# Side-chain substitutions in a minibinder against an ABC transporter ATPase

The surface that the binder covers on its target, a nitrate/sulfonate/bicarbonate ABC transporter ATPase, consists largely of loops, with parts of a strand and neighbouring helices. The binder is a three-helix protein of 73 residues. All structures and binding outcomes described here are computed rather than measured.

Target sequence: MNTSLGAAAPTGAIVIDQVSKTFDRGDDVVRALVDVNLTFQEGTFVTLFGPSGCGKTTLLRILAGLEEMTAGTVSLFGETPAQAARAKNVAWVPQSAALLPWLSIRSNILLSQFVNRAADRMPAGDRKRIPEDPDKVLAELGLADFAHARPAQLSGGMRQRAAIARGFVQGAPLMLMDEPFSALDELTREAIRLRLLDVWEKNRKTVVFVTHSAPEAVLLSDKVVVMTPRPGRVHRVVDIDLPRPRSRAILESAAFIDKVREVQSILREGWEADE

Starting binder: MTKFEKFKKFAEKQIEKLKKIAKSGKNTEEIRKKLAKYSLEAFEDSVVKFGGDDNQILFLMAELDKYFYKYFR

This is the structural model for those sequences.
Amino acid sequence: MNTSLGAAAPTGAIVIDQVSKTFDRGDDVVRALVDVNLTFQEGTFVTLFGPSGCGKTTLLRILAGLEEMTAGTVSLFGETPAQAARAKNVAWVPQSAALLPWLSIRSNILLSQFVNRAADRMPAGDRKRIPEDPDKVLAELGLADFAHARPAQLSGGMRQRAAIARGFVQGAPLMLMDEPFSALDELTREAIRLRLLDVWEKNRKTVVFVTHSAPEAVLLSDKVVVMTPRPGRVHRVVDIDLPRPRSRAILESAAFIDKVREVQSILREGWEADE
Amino acid sequence: MTKFEKFKKFAEKQIEKLKKIAKSGKNTEEIRKKLAKYSLEAFEDSVVKFGGDDNQILFLMAELDKYFYKYFR
Repeated sequence: MNTSLGAAAPTGAIVIDQVSKTFDRGDDVVRALVDVNLTFQEGTFVTLFGPSGCGKTTLLRILAGLEEMTAGTVSLFGETPAQAARAKNVAWVPQSAALLPWLSIRSNILLSQFVNRAADRMPAGDRKRIPEDPDKVLAELGLADFAHARPAQLSGGMRQRAAIARGFVQGAPLMLMDEPFSALDELTREAIRLRLLDVWEKNRKTVVFVTHSAPEAVLLSDKVVVMTPRPGRVHRVVDIDLPRPRSRAILESAAFIDKVREVQSILREGWEADE
Repeated sequence: MTKFEKFKKFAEKQIEKLKKIAKSGKNTEEIRKKLAKYSLEAFEDSVVKFGGDDNQILFLMAELDKYFYKYFR
């Protein structure tokens, strides 16, 4: 429990302090999150892992400035989620690719240069983001030959890689990803995960990633946050001590397979204990 | 009401308008043209009139993709 850190959050950390979320729609009351406490440092790849409906997407949306918490506080390197979102200091990769069909892929990934222009007038000394070269990121994600294509000309896997490219090109110090591979076949998912790791290794941004796949969580992450079923609570934070960089070969290793089993067992504990 | 809650109401209103257009007739090409026109207008309004931050605008884009992507093909 990290409640002792509530007095002042370090500027190099993300602090989620006693966060709860309840939806009251008049006809139903849903407690999505209860007393969530998490702290992690800059440059950490963190995954929120749990069953469908456990509140991991709700928590991600709170960090993105897309949902208000009912109680608690969040500090993203010293800013609230609303402040960080306004300043372009948090990039969000939604579950759908969310590409504008009338724009080329290259124009789509430059979205942050066309919207929220007030943030671009902030004094340079206070900026936390460094926009990336769109052509470099496209090449790293295997899309160099499709920069001038429209979204309708891409496969689902290519559209998801474009959405990830958009997130990297924004250059925010924090990236949030909401089940970005869930609609893809297994071979496509594996290839994209490995490309994501390659891009991330070159500039270790802070990442919060949401998935219900234990292999995905273990492959990508430094830490896996195992959530309970609704109402979502943190059951355990698991350190993933597998060496980096992680390659395709690790997927068949005993160390990887054992860690996946450990994470799945911890998920099962949290589900049974919550009952 | 927070700015995020105002944006959600704005986005919901845009999506409901587009849903009504999708149901309004039998001329598929006419409906596709209207949906394309008003989706572009919704995006432009989110940027210019509302002044949404990047993530709010992406929320609208994800809703458009969810409900209407097939009409833009």

Each mutant is compared with the template, the best design up to that point. Substitutions are always in the binder and come in pairs, so their separate effects can only be inferred.

## Phe4→Trp and Asn55→Arg

This mutant is predicted to bind much more weakly than the starting design. Phe4, in the first helix, rests against target Leu66 and Glu67, whereas Trp finds no lasting partner. Asn55, in the third, hydrogen-bonds to the target backbone at Ala64 and Val90; Arg bonds at Gly65 instead. The binder moves and loses second-helix contacts, suggesting that one or both replacements are too bulky.

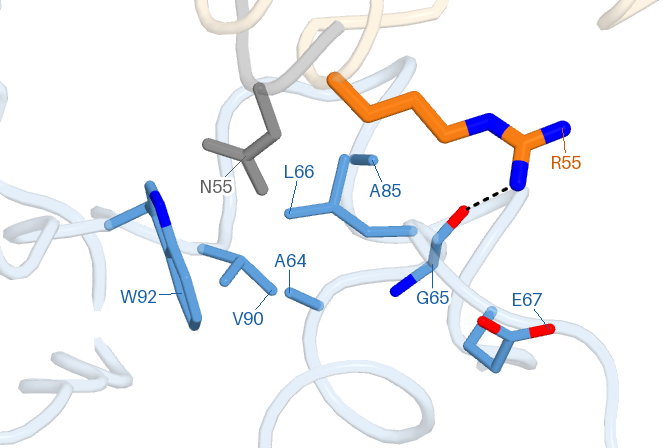
Asn55→Arg near target Ala64, Gly65 and Val90, with the old side chain gray, the new one orange and target residues blue. Dashes in these pictures mark polar contacts in a single prediction; the discussion ignores those that don't recur across predictions.

## Asp53→Ala and Phe72→Tyr

Computed binding falls steeply. Loop residue Asp53 lies against target Ala85, which Ala only grazes. Near the binder's C-terminus, Phe72 covers target Pro101, but the more polar Tyr does not keep this contact.

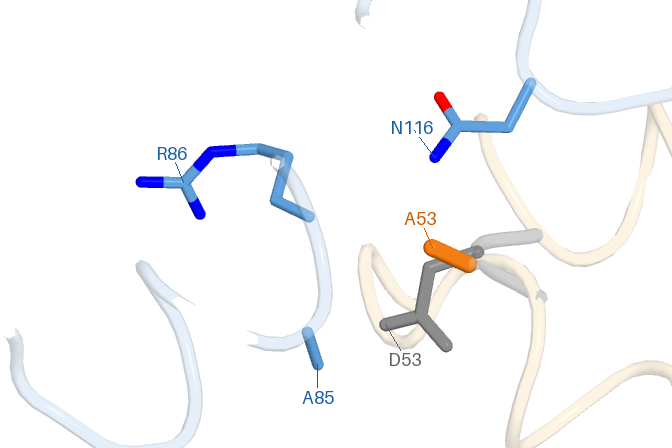
Asp53→Ala beside target Ala85, Arg86 and Asn116.

## Asp65→Pro and Tyr69→Glu

These third-helix substitutions are predicted to be about neutral, and the template stays. Pro gives up the hydrogen bond from Asp65 to target Ser96, and Glu loses Tyr69's faint contact with target Arg159. The binder settles differently, meeting target Trp102 with Leu18 and Arg32 instead of Leu40 and Phe43, which may compensate.

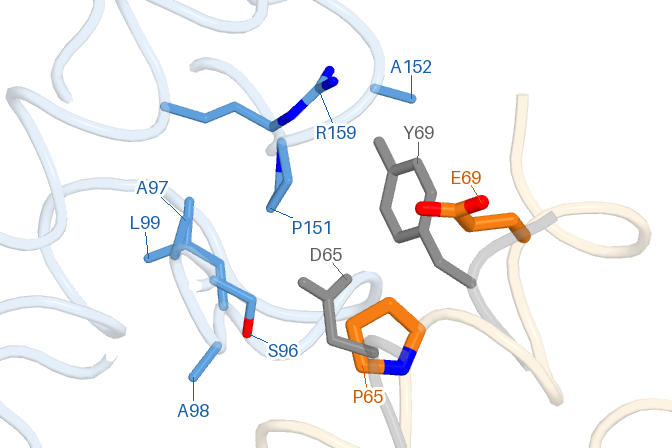
Asp65→Pro and Tyr69→Glu with target Ser96, Ala98 and Arg159.

## Phe4→Leu and Asp54→Pro

The mutant is predicted to bind more tightly and becomes the template. Leu4 keeps the contacts with target Leu66 and Glu67 and adds Glu68, to which binder Thr2 now hydrogen-bonds. Pro54 gives up a hydrogen bond to target Asn116 but retains Lys88 and gains Ser112 and Val115. Proline suits the first turn of a helix, so it may steady the third helix while supplying a nonpolar surface.

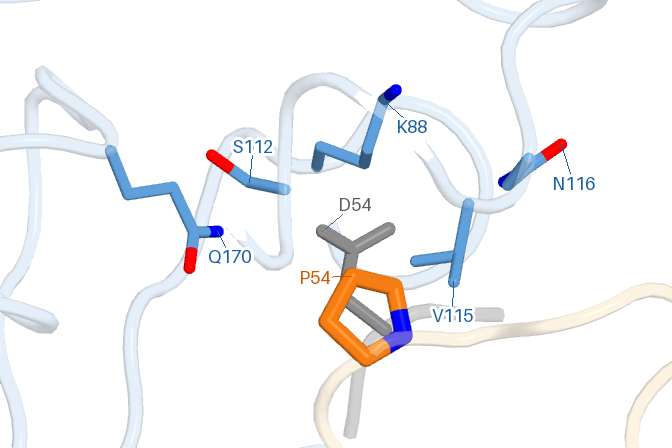
Asp54→Pro among target Lys88, Ser112, Val115 and Asn116.

## Leu40→Thr and Asn55→Glu

This pair is predicted to be very harmful, and no reliable bound arrangement emerges. In the template, Leu40 of the second helix lies against target Trp102, and Asn55 bonds to the target backbone. Thr offers less hydrophobic surface, and Glu lacks the amide that can donate hydrogen bonds to backbone carbonyls; either could explain the loss.

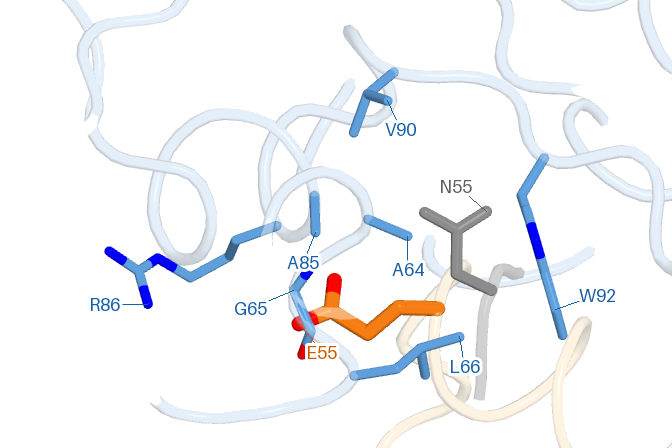
Asn55→Glu, laid onto the template's pose, near target Ala64, Leu66 and Val90.

## Leu58→Thr and Phe59→Tyr

Computed binding is essentially unchanged, so neither substitution is kept. In the third helix, the shorter Thr58 retains target Trp92 and Pro94 but loses Leu111 and Arg166. Tyr59, like Phe, meets target Leu66 and Trp92. New contacts elsewhere, including binder Ile57 against target Leu111, may offset the loss.

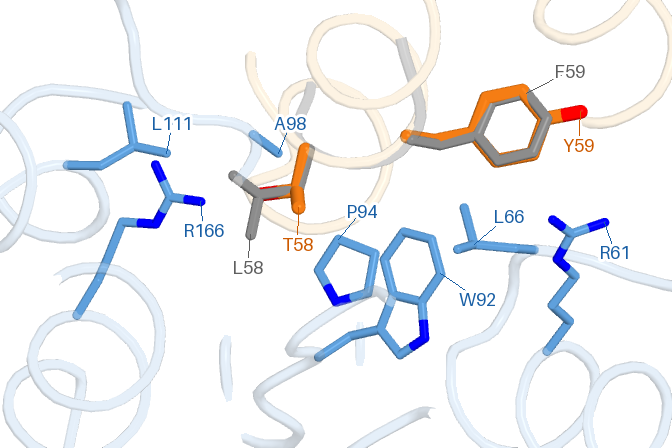
Leu58→Thr and Phe59→Tyr with target Leu66, Trp92, Pro94 and Leu111.

## Lys8→Ala and Phe43→Trp

The mutant comes out far behind in the prediction. Ala removes the first helix's salt bridge from Lys8 to target Glu67. Phe43, in the second helix, spans target Leu100, Trp102 and Val115, whereas the larger Trp holds only Trp102. The lost charge pair, a poorly fitting ring or both may be responsible.

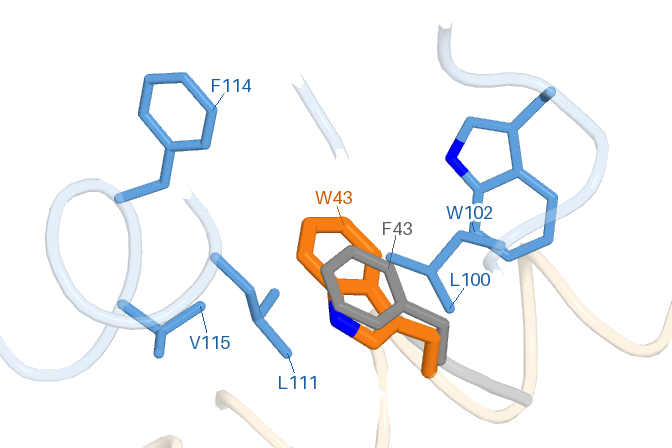
Phe43→Trp beside target Leu100, Trp102 and Val115.

## Asp53→Phe and Ala62→Lys

Computed binding goes down. Phe53 gains contacts with target Lys88, Ser112 and Val115. In the third helix, however, Ala62 sits against target Pro94 with a backbone hydrogen bond to Ser96, and the long, charged Lys keeps neither. The binder also shifts, drawing its Leu4 away from target Leu66 and Glu67, so the gains at one site accompany losses at others.

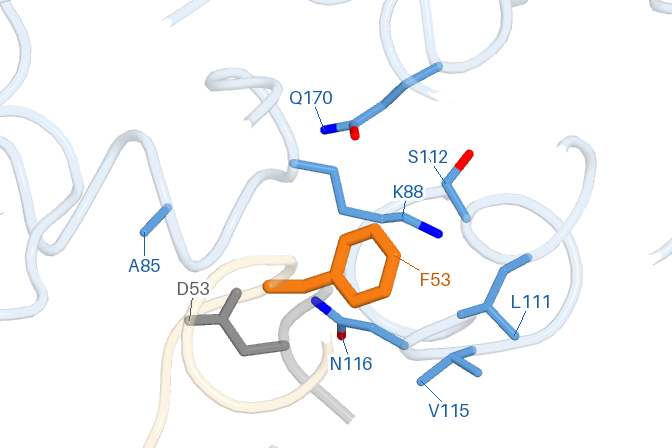
Asp53→Phe among target Ala85, Lys88, Ser112 and Val115.

## Gly52→Val and Leu58→Ile

This mutant is predicted to bind worse. Ile58 meets the same target residues as Leu, and loop position 52 remains marginal to the interface, so the contacts explain little. Val may strain a turn that favors glycine's flexibility.

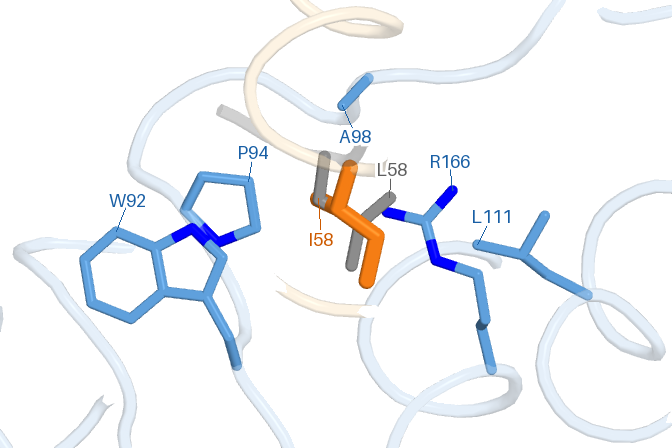
Leu58→Ile with target Trp92, Pro94, Leu111 and Arg166.

## Thr2→Arg and Ile57→Asn

The prediction puts this mutant far behind the template. Arg2 loses the hydrogen bond that Thr makes to target Glu68 and forms no stable salt bridge in exchange. Ile57 lies against target Val115, which Asn scarcely reaches; a polar amide is probably a poor partner for that hydrophobic side chain.

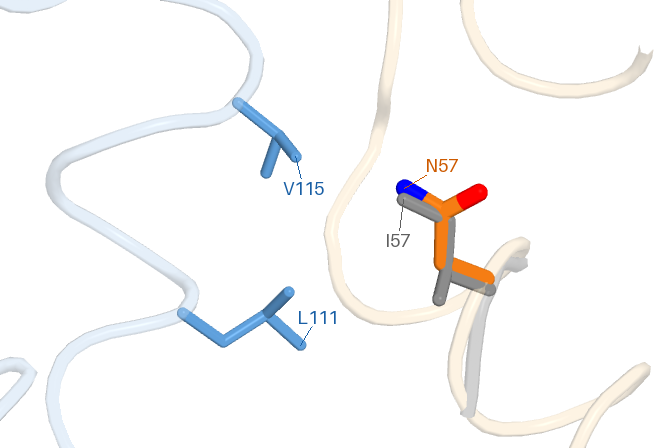
Ile57→Asn beside target Leu111 and Val115.

## Asp53→Ala and Tyr69→Lys

Together these are predicted to be harmless, though no improvement, and the template stands. Ala53 again weakens the contact with target Ala85, and Lys69 loses only a glancing approach to target Arg159. Since Ala53 is tolerated here, Phe72→Tyr becomes the likelier cause of the earlier steep fall, although the templates differ.

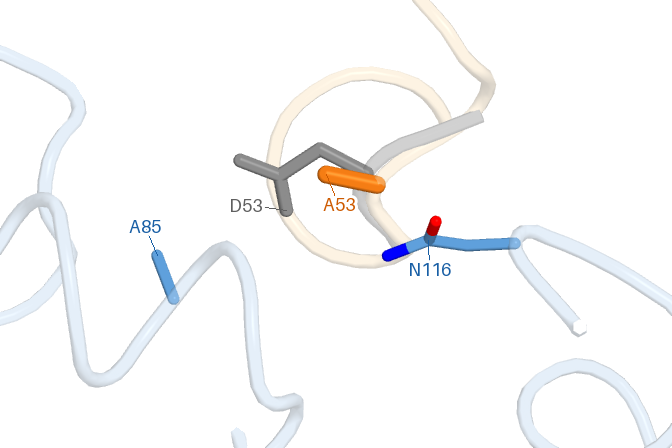
Asp53→Ala near target Ala85 and Asn116.

## Ala36→Ile and Phe68→Tyr

Computed binding goes up, and the mutant becomes the template. Ala36, in the second helix, has no stable target contact, but the larger Ile reaches target Pro101. Tyr68 preserves the aromatic contact with the same proline, and binder Leu64 joins them. Enclosing this nonpolar ring from two helices plausibly accounts for the gain, although neither substitution is tested alone.

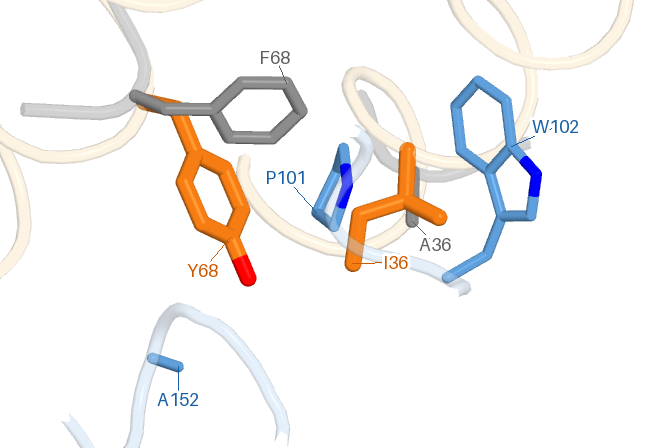
Ala36→Ile and Phe68→Tyr around target Pro101 and Trp102.

## Phe43→Val and Val47→Gly

Binding is predicted to be weaker. Val43 retains target Trp102 but no longer reaches Leu100 or Val115. Gly47 removes a slight contact with target Val115 and, because glycine favors helices poorly, may loosen the second helix.

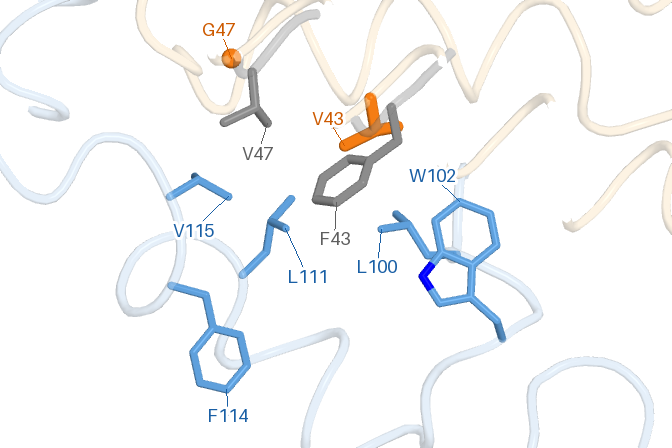
Phe43→Val and Val47→Gly with target Leu100, Trp102 and Val115.

## Phe43→Val and Ala62→Met

This mutant comes out level in the prediction and is not adopted. Val43 loses the same contacts as before, while Met62 keeps target Pro94 and extends to Trp92. Either Gly47 is the main liability in the preceding mutant, or Met62 compensates for the smaller Val43.

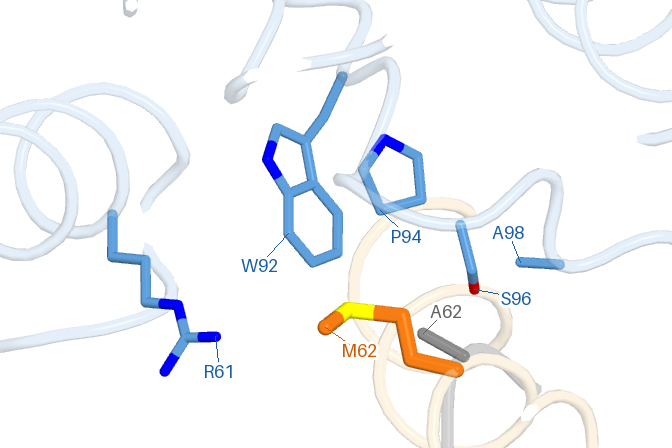
Ala62→Met near target Trp92, Pro94 and Ser96.

## Gly51→Glu and Tyr69→Asn

The mutant is predicted to bind far worse. In this template Tyr69 rests against target Pro151 and Arg159; Asn reaches neither, and binder Leu4 also loses target Glu67 and Glu68. Tyr69 may matter more now than when Glu and Lys were tolerated there. Alternatively, Glu51, which like Gly only brushes target Asn116, may distort the binder's loop.

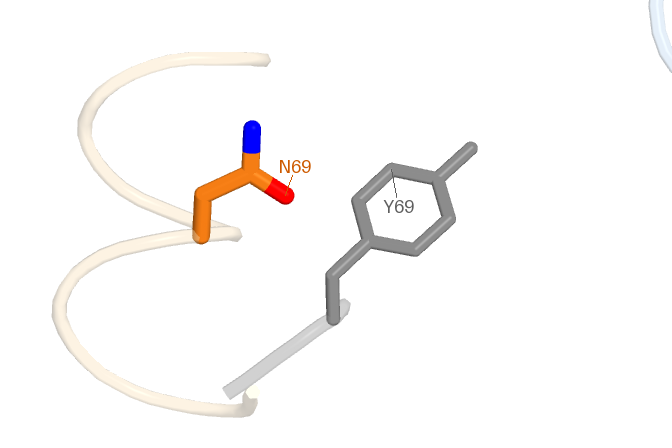
Tyr69→Asn, with the old binder laid onto the new pose and no target residue close enough to be drawn.

## Phe10→Trp and Ala62→Met

Computed binding hardly moves, and the template is retained. Neither Phe nor Trp at position 10, in the first helix, makes a lasting target contact. Met62 again adds target Trp92 without evident benefit, which hints that Val43 is itself tolerated and Gly47 is the costlier change.

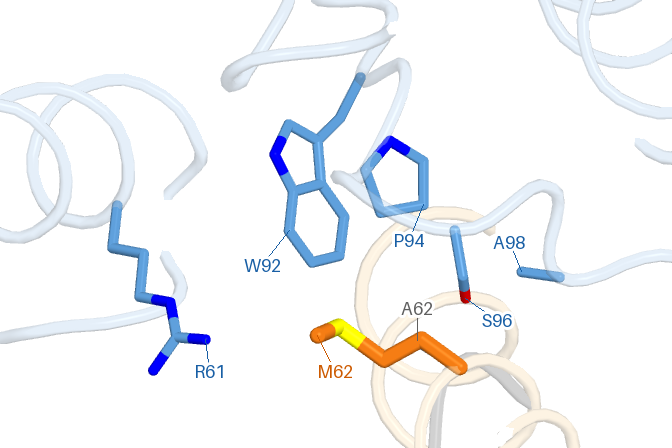
Ala62→Met beside target Trp92 and Pro94.

## The final design and what the target favors

The best design carries Phe4→Leu, Ala36→Ile, Asp54→Pro and Phe68→Tyr. It is predicted to bind better than the starting design, with a confidently modelled interface.

Final binder: MTKLEKFKKFAEKQIEKLKKIAKSGKNTEEIRKKLIKYSLEAFEDSVVKFGGDPNQILFLMAELDKYYYKYFR

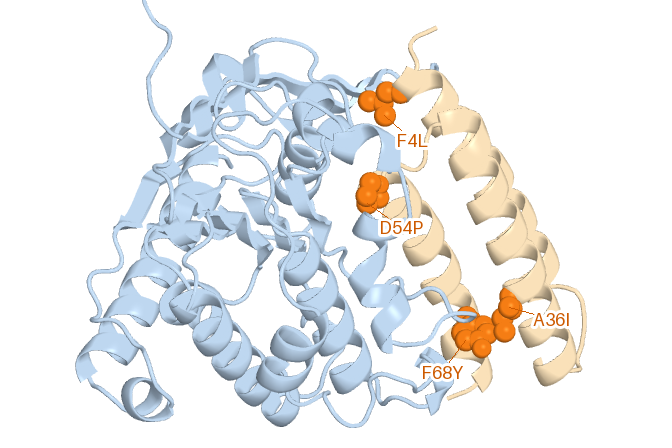
The final complex, with the target pale blue, the binder pale orange and side chains that differ from the start as orange spheres.

The predictions favor broad nonpolar coverage of the target loop from Leu100 to Trp102, supplied by binder Ile36, Leu40, Phe43, Met61, Leu64 and Tyr68. Binder Pro54 and Ile57 cover target Val115, while Leu58, Phe59 and Ala62 cover Trp92 and Pro94. At target Leu66 to Glu68, the favored arrangement is a medium-sized hydrophobic residue at binder position 4, a hydrogen-bonding Thr2 and a positive Lys8. Binder Asn55 offers a short amide to the target backbone, and both mutants with a longer, charged replacement fare very poorly.

Binder positions 43, 58, 59 and 62 accept some variation without predicted gain. With the caution that every substitution has a partner, the predictions argue against Trp at 4 or 43, polar residues at 40 or 57, Lys at 62, Tyr at 72, Gly at 47, replacing the loop glycines at 51 and 52, and removing Tyr69 once it engages the target.